# Designing a minibinder for an alpha-D-phosphohexomutase domain

The target is the alpha-D-phosphohexomutase C-terminal domain-containing protein from Actinomycetota.

Target sequence: MTGELSVKMDPSDGVLAVDRLRSSPPETIAGRVVAKVEDFKDANLLRLWLDEVGGAGVRLQVRPSGTEPKVKLYGEAVDMETDTLQSLLSALAAIL

Starting binder: GEVFKIGNLTIIKEGKDYSFKVYDNNKLVAVLVKGDGQYVFVFDDGIFDIDPNKPYSAKSAYADDLTDEEIEEYVKIAHDIIKLAEQ

Here is the predicted structure of the unmutated complex.
Amino acid sequence: MTGELSVKMDPSDGVLAVDRLRSSPPETIAGRVVAKVEDFKDANLLRLWLDEVGGAGVRLQVRPSGTEPKVKLYGEAVDMETDTLQSLLSALAAIL
Amino acid sequence: GEVFKIGNLTIIKEGKDYSFKVYDNNKLVAVLVKGDGQYVFVFDDGIFDIDPNKPYSAKSAYADDLTDEEIEEYVKIAHDIIKLAEQ
Repeated sequence: MTGELSVKMDPSDGVLAVDRLRSSPPETIAGRVVAKVEDFKDANLLRLWLDEVGGAGVRLQVRPSGTEPKVKLYGEAVDMETDTLQSLLSALAAIL
Repeated sequence: GEVFKIGNLTIIKEGKDYSFKVYDNNKLVAVLVKGDGQYVFVFDDGIFDIDPNKPYSAKSAYADDLTDEEIEEYVKIAHDIIKLAEQ
């Protein structure tokens, strides 16, 4: 199951929001433990693993757009319902 | 940093963690970054995990403007970069 969510904000605000998330990641998102944070700075990509790392975990990814006034969020999880994945993406968006 | 050519693309190796920037006519079009046990390849809005020991990783990212053929082509480029960098 994959999902996406875009958050509209000015490009500079998007960069700052992702920087805050990078420097102060939450311990949980919607009650799920943030097991690992991977910062791919050269790709401008922040990846969060919920519950556990790997195929059984939930992967959320965040990229500020360089050209559009939005921050893109991506989610992937095995055997998760679409509404649940979208709720996790919405919870991450609320932190931005 | 080390420079390679793959077709019309110029690849520049940068950074401590084997970051590779991919240029087409001086425009940055993709980035390949070594992660923990895999590489992450970012091309346009597409995000791909590349297993250096397998031709493809799981397709996990959104590529709104990319065809399956373009995705396959760029995944092959990522593997070519990895092969050149590890030799």

Every structure and every effect on binding described here comes from computation, not from experiment.

## V33→L

Binder V33, on a strand, rests against D42 and A43 in a target helix. What is the expected affinity change for the V33→L variant?

A decrease, so valine stays. The binder can no longer be placed on the target with confidence. Leucine is longer and branches farther out, which may be a poor fit so close to the helix.

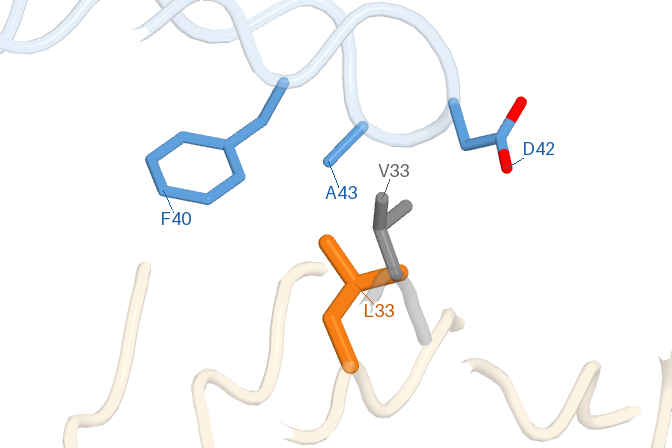
V33→L near target F40, D42 and A43, with the old side chain in gray, the new one in orange and target residues in blue. Only one of the repeated predictions is pictured each time, with dashes for its possible hydrogen bonds; the discussion ignores those that don't recur across predictions.

## V31→L and G35→K

Binder V31 also lies against target D42 and A43, while binder G35 just grazes target F40. May I ask whether V31→L with G35→K is bad news for predicted binding?

No, neither good nor bad, and the pair is not kept. K35 meets target F40 and hydrogen-bonds to the backbone of target D39, while binder Q38 engages target E38, F40 and R47. However, L31 touches only A43, and binder S19 loses its hydrogen bond to target D42. Gains and losses may cancel.

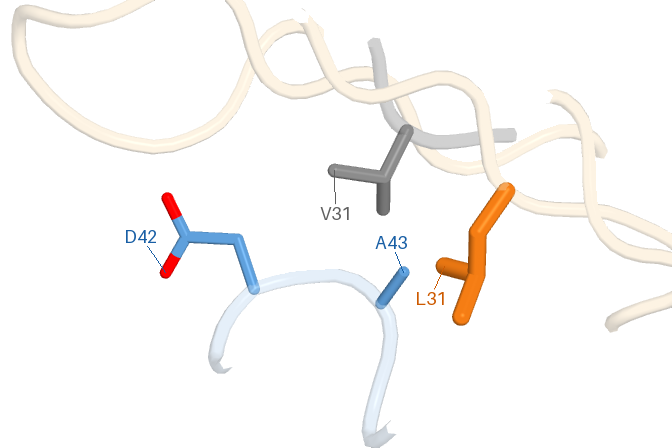
V31→L beside target D42 and A43.

## Y62→M and K76→Q

Binder Y62 spreads across target T2, G3, E4 and Y74. Binder K76, in a helix, has no lasting contact. Are Y62→M and K76→Q predicted to be deleterious to binding?

No, they are advantageous, and both enter the best design so far. M62 touches only target Y74, and Q76 makes no steady contact. Binder D64 gains a hydrogen bond to Y74 and binder F43 a backbone hydrogen bond to target R63, though binder D45 loses its salt bridge to target K72. Flexible methionine may let its neighbors settle closer, but neither substitution is tested alone.

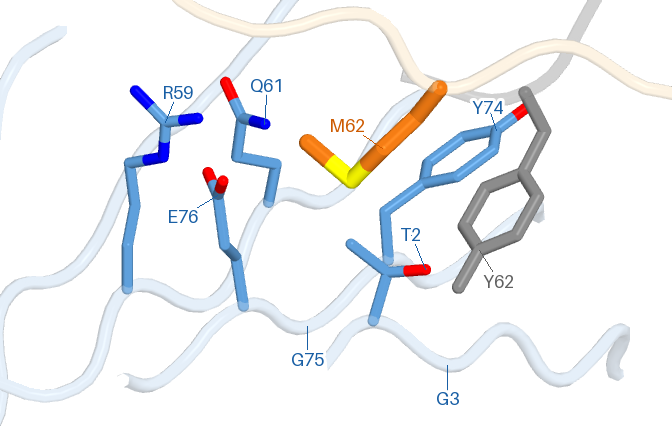
Y62→M among target residues including T2, G3 and Y74.

## G7→D

Binder G7 sits in a loop with no regular target contact. Would the G7→D variant be a stronger or a weaker candidate for binding?

Neither; it is predicted to be equivalent, and glycine stays. The aspartate finds no partner either, probably because it is too far from the target.

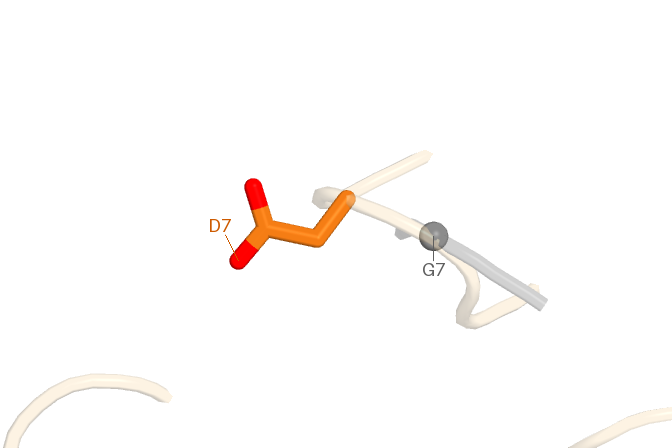
G7→D, with no target residue close enough to draw.

## D44→S and D49→W

The backbone of binder loop residue D44 hydrogen-bonds to target R63 and K72. Binder D49 forms salt bridges with target R47 and R59. What affinity change is expected from D44→S with D49→W?

A large decrease, so both are dropped. No reliable binding arrangement emerges. Removing two acids from a positively charged surface is a plausible cause, and tryptophan's bulk may add to it.

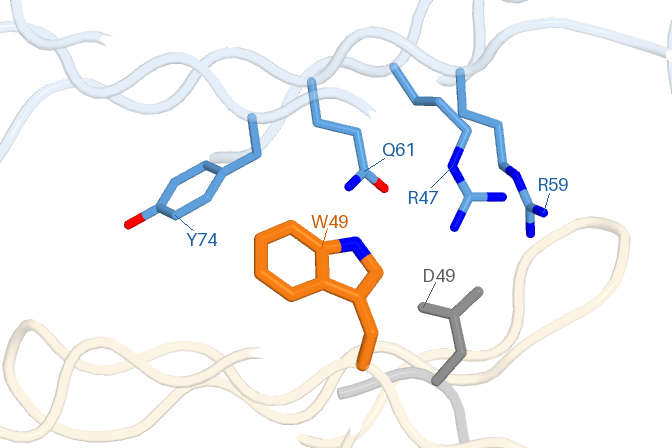
D49→W near target R47, R59, Q61 and Y74.

## S60→N

Binder S60, on a strand, hydrogen-bonds to target R59. Is S60→N bad news for the binder's modelled affinity?

Yes, it's bad news, and serine stays. N60 only brushes target R59 and E76. Binder M62 gains contact with target G75, but binder D64 loses its bond to target Y74. Serine's short hydroxyl seems better placed for the arginine than a longer amide.

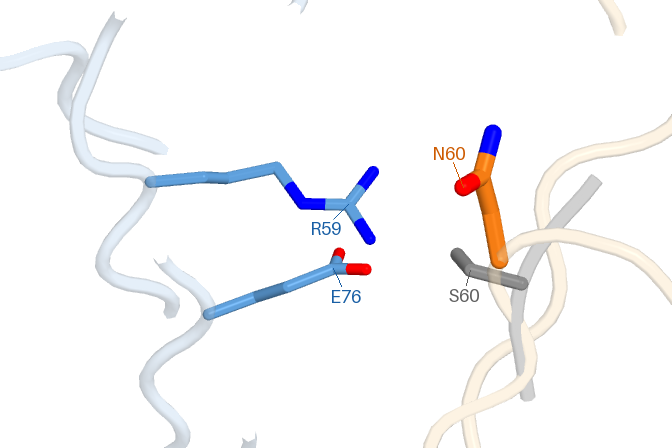
S60→N beside target R59 and E76.

## I47→E and A63→Y

Binder I47 nestles among target L45, Q61, R63 and Y74, while binder A63 has no steady partner. Is I47→E with A63→Y computed to be deleterious?

Yes, severely, and neither is kept. The complex becomes too uncertain to read contacts from. Burying glutamate against leucine and tyrosine could be costly even with an arginine nearby, although this variant alone cannot assign blame.

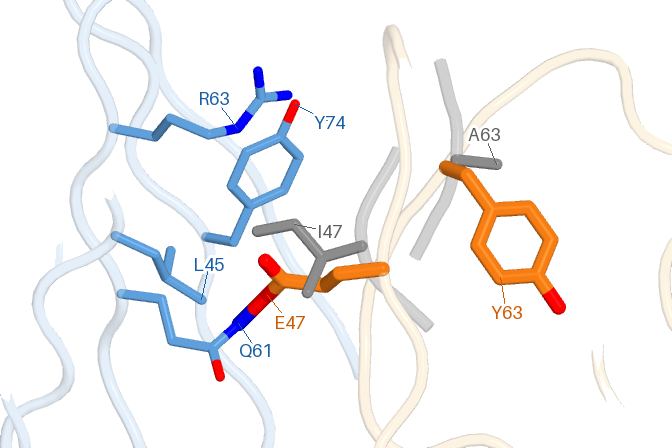
I47→E and A63→Y with target L45, Q61, R63 and Y74.

## D44→I and M62→A

Binder D44 holds target R63 and K72 through its backbone, and binder M62 leans on target Y74. Would D44→I with M62→A make a stronger or a weaker candidate?

Much weaker, by prediction, so both are discarded. The binder's position is left in doubt. Isoleucine could distort the loop, and alanine is probably too short to cover Y74. Either might be responsible.

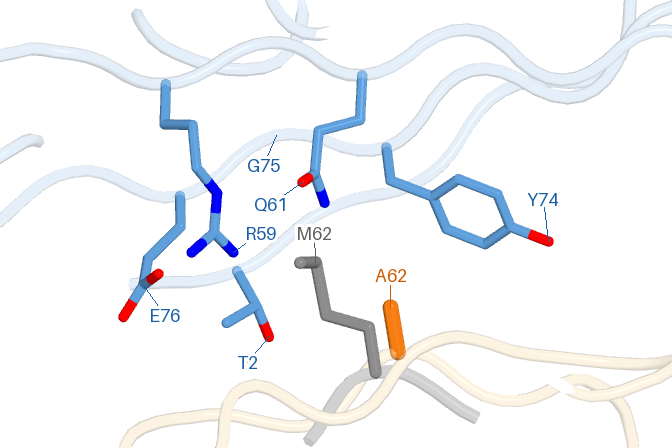
M62→A among target residues including Y74, G75 and E76.

## D49→N and D64→E

Binder D49 pairs with target R47 and R59. Binder D64, in a loop, forms a salt bridge with target K72 and a hydrogen bond with Y74, close to the like-charged E4. What is the expected affinity change for D49→N with D64→E?

A decrease, so both aspartates stay. N49 trades its salt bridges for a hydrogen bond to target E76. E64 loses K72 and Y74 and presses against E4. Binder I47 and S60 also lose contacts. Some new ones form around binder V33, D36 and Q38, but apparently cannot replace the charge pairs.

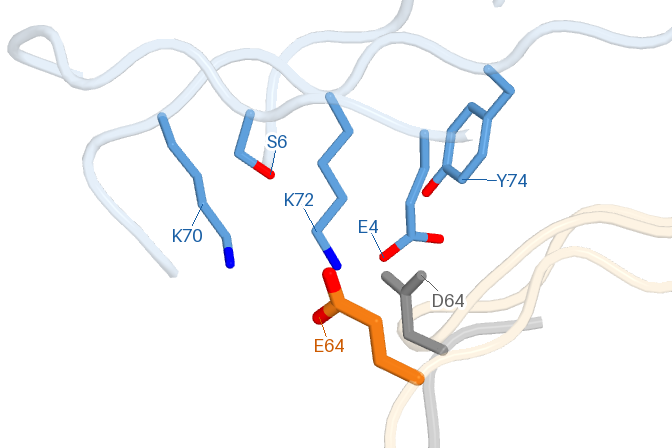
D64→E near target E4, K72 and Y74.

## V42→W and D64→G

Binder V42 fits against target A43 and R63, and binder D64 links to target K72 and Y74. Might I ask whether V42→W with D64→G is bad news for predicted binding?

Yes, very bad news, and the pair is rejected. No trustworthy complex results. Tryptophan may overfill the valine's space, while glycine removes the side chain that made both polar links.

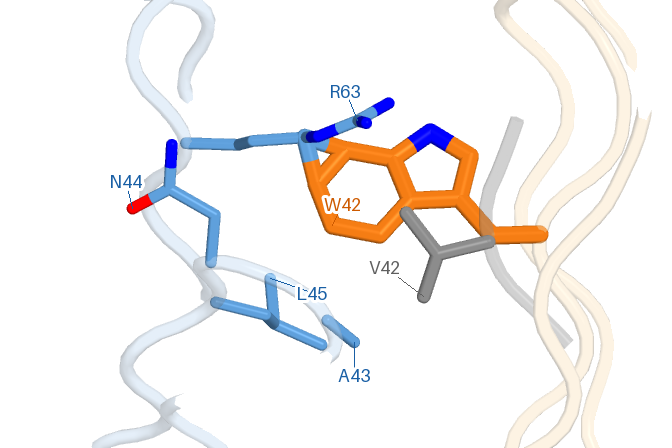
V42→W near target A43, N44, L45 and R63.

## V40→A and I47→M

Binder V40 touches target F40, and binder I47 occupies the patch around target L45 and Y74. Are V40→A and I47→M expected to be deleterious?

Yes, strongly, and neither is carried forward. How the binder would sit becomes unclear. Both new residues are nonpolar, so size and shape probably matter: alanine offers less surface, and methionine lacks isoleucine's rigid branching.

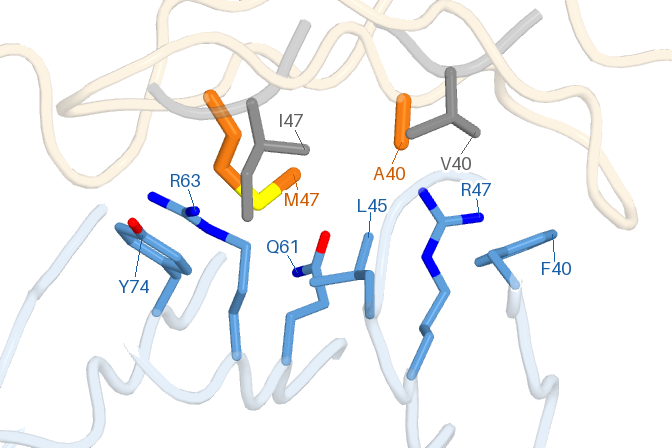
I47→M and V40→A with target residues including F40, L45 and Y74.

## A63→Y

Binder A63 lies on a strand without a persistent target contact. Would A63→Y alone give a stronger or a weaker candidate?

Neither; modelled binding seems equivalent, so alanine stays. Y63 skims target Y74. Binder V33 and M62 gain contact with target F40 and G75 respectively, while binder I47 loses target R63. Since tyrosine is tolerated, I47→E is the likely cause of the earlier pair's large decline.

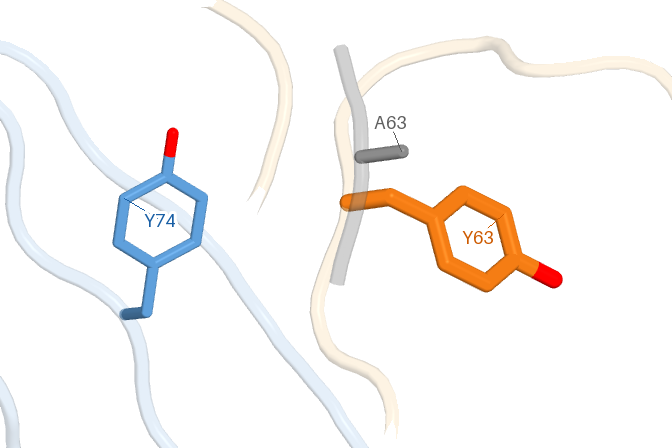
A63→Y beside target Y74.

## D44→R and S60→F

Binder D44 makes backbone hydrogen bonds to target R63 and K72, and binder S60 bonds to target R59. What affinity change is expected for D44→R with S60→F?

A decrease, so both are set aside. R44 only grazes R63, and F60 has no steady partner. Binder D45 regains target K72, but binder F43, I47 and D64 lose contacts. Arginine probably suits this positive patch poorly, and phenylalanine has no hydroxyl to offer R59.

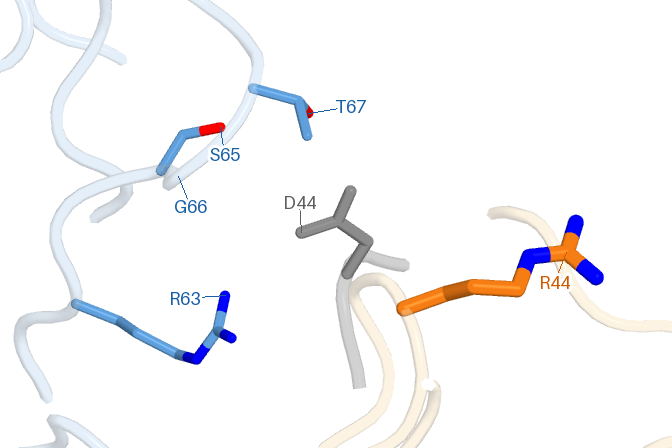
D44→R near target R63, S65, G66 and T67.

## G35→K

Binder G35, having no side chain, makes only glancing contact with target F40. Is G35→K by itself bad news for computed binding?

No, it's very good news, and this becomes the best design so far. K35 lies along F40 and hydrogen-bonds to the backbone of target D39. Binder V33 also reaches F40, and binder Q38 bonds to target E38 and R47, although binder F43 loses its bond to target R63. Lysine seems to supply both a greasy stem for the ring and a polar tip. V31→L may have masked this benefit earlier, though the design has since changed at two other positions.

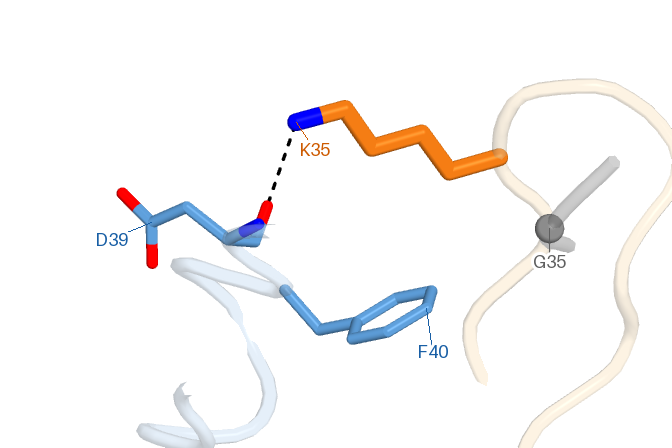
G35→K beside target D39 and F40.

## F43→V and A63→Y

Binder F43 now only brushes target R63, and binder A63 has no regular partner. Is F43→V with A63→Y predicted to be deleterious?

No, it is advantageous, and both join the best design so far. V43 still just brushes R63, and Y63 lightly touches target E4 and Y74. Binder M62 extends to target G75 and E76, while binder D64 loses some packing with Y74 and binder D45 nears the like-charged target E68. These contacts do not clearly explain the gain. A63→Y was neutral in an earlier design, but F43→V is never tested alone.

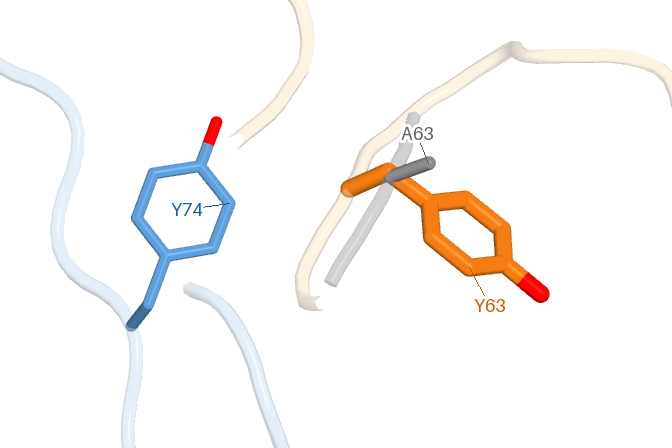
A63→Y next to target Y74.

## V42→F and D45→S

Binder V42 sits against target A43 and R63. Binder D45 forms a salt bridge with target K72, near the acidic E68. Would V42→F with D45→S be a stronger or a weaker candidate?

Far weaker, the prediction suggests, so neither is kept. The docking becomes unreliable. As with tryptophan, an aromatic ring at position 42 may be too large, though the loss of D45's charge could also matter.

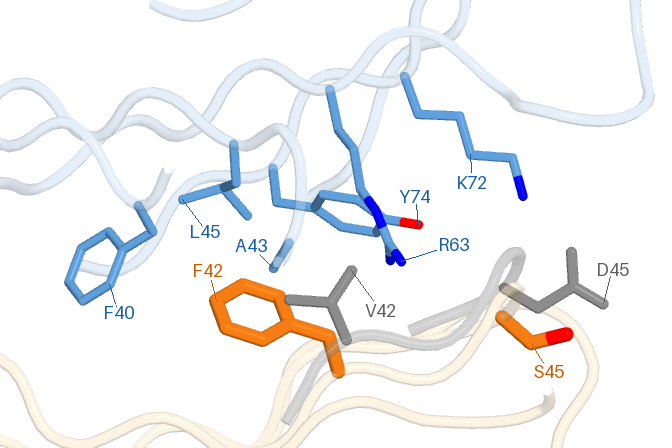
V42→F and D45→S with target residues including A43, R63 and K72.

## V40→P and D49→A

Binder V40 rests on target F40, and binder D49 bridges target R47 and R59. What is the expected affinity change for V40→P with D49→A?

A large decrease, so both are dropped. P40 still touches F40, but A49 has no lasting contact, and binder D64 loses its bond to target Y74. The missing salt bridges are a likely cause, and proline may also disturb the strand.

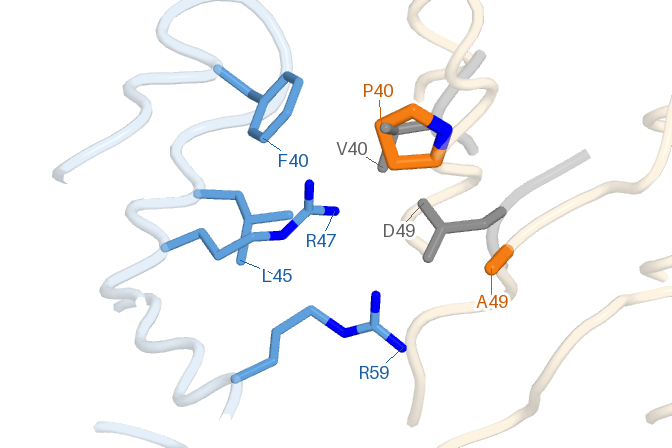
V40→P and D49→A with target F40, L45, R47 and R59.

## The final design

The best design overall carries G35→K, F43→V, Y62→M, A63→Y and K76→Q. It is predicted to bind far better than the starting binder, with a confidently modelled interface.

Final binder: GEVFKIGNLTIIKEGKDYSFKVYDNNKLVAVLVKKDGQYVFVVDDGIFDIDPNKPYSAKSAMYDDLTDEEIEEYVQIAHDIIKLAEQ

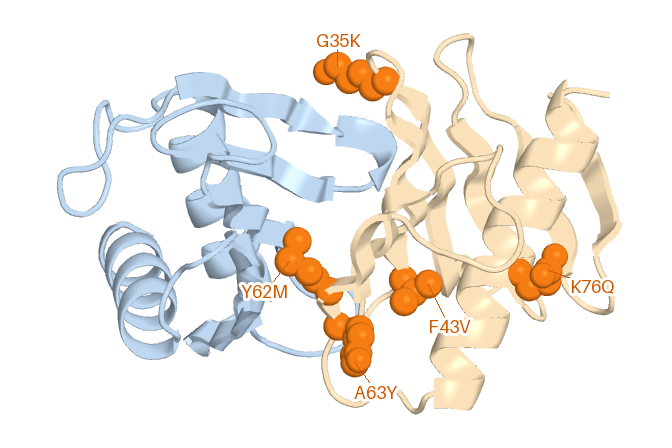
The final complex, with the target in pale blue, the binder in pale orange and the changed side chains as orange spheres.

## What does this target want from a binder?

The predictions favor compact, branched nonpolar residues at the center: binder V31, V33, V40 and V42 over target F40 and A43, and binder I47 against target L45 and Y74. At the edges they favor lysine at binder 35, the clearest single gain, with binder Q38 bonding to target E38 and R47. Methionine at binder 62 appears to suit target Y74.

They also favor acids facing the target's positive residues: binder D49 for R47 and R59, D44 for R63 and K72, and D45 and D64 for K72. Small serines supply hydrogen bonds, from binder 60 to target R59 and from binder 19 to target D42.

The changes to avoid are larger side chains at binder 33, 42 or 60, a charge at 47, and loss of those acids. Much of this evidence comes from paired substitutions, so individual contributions remain uncertain.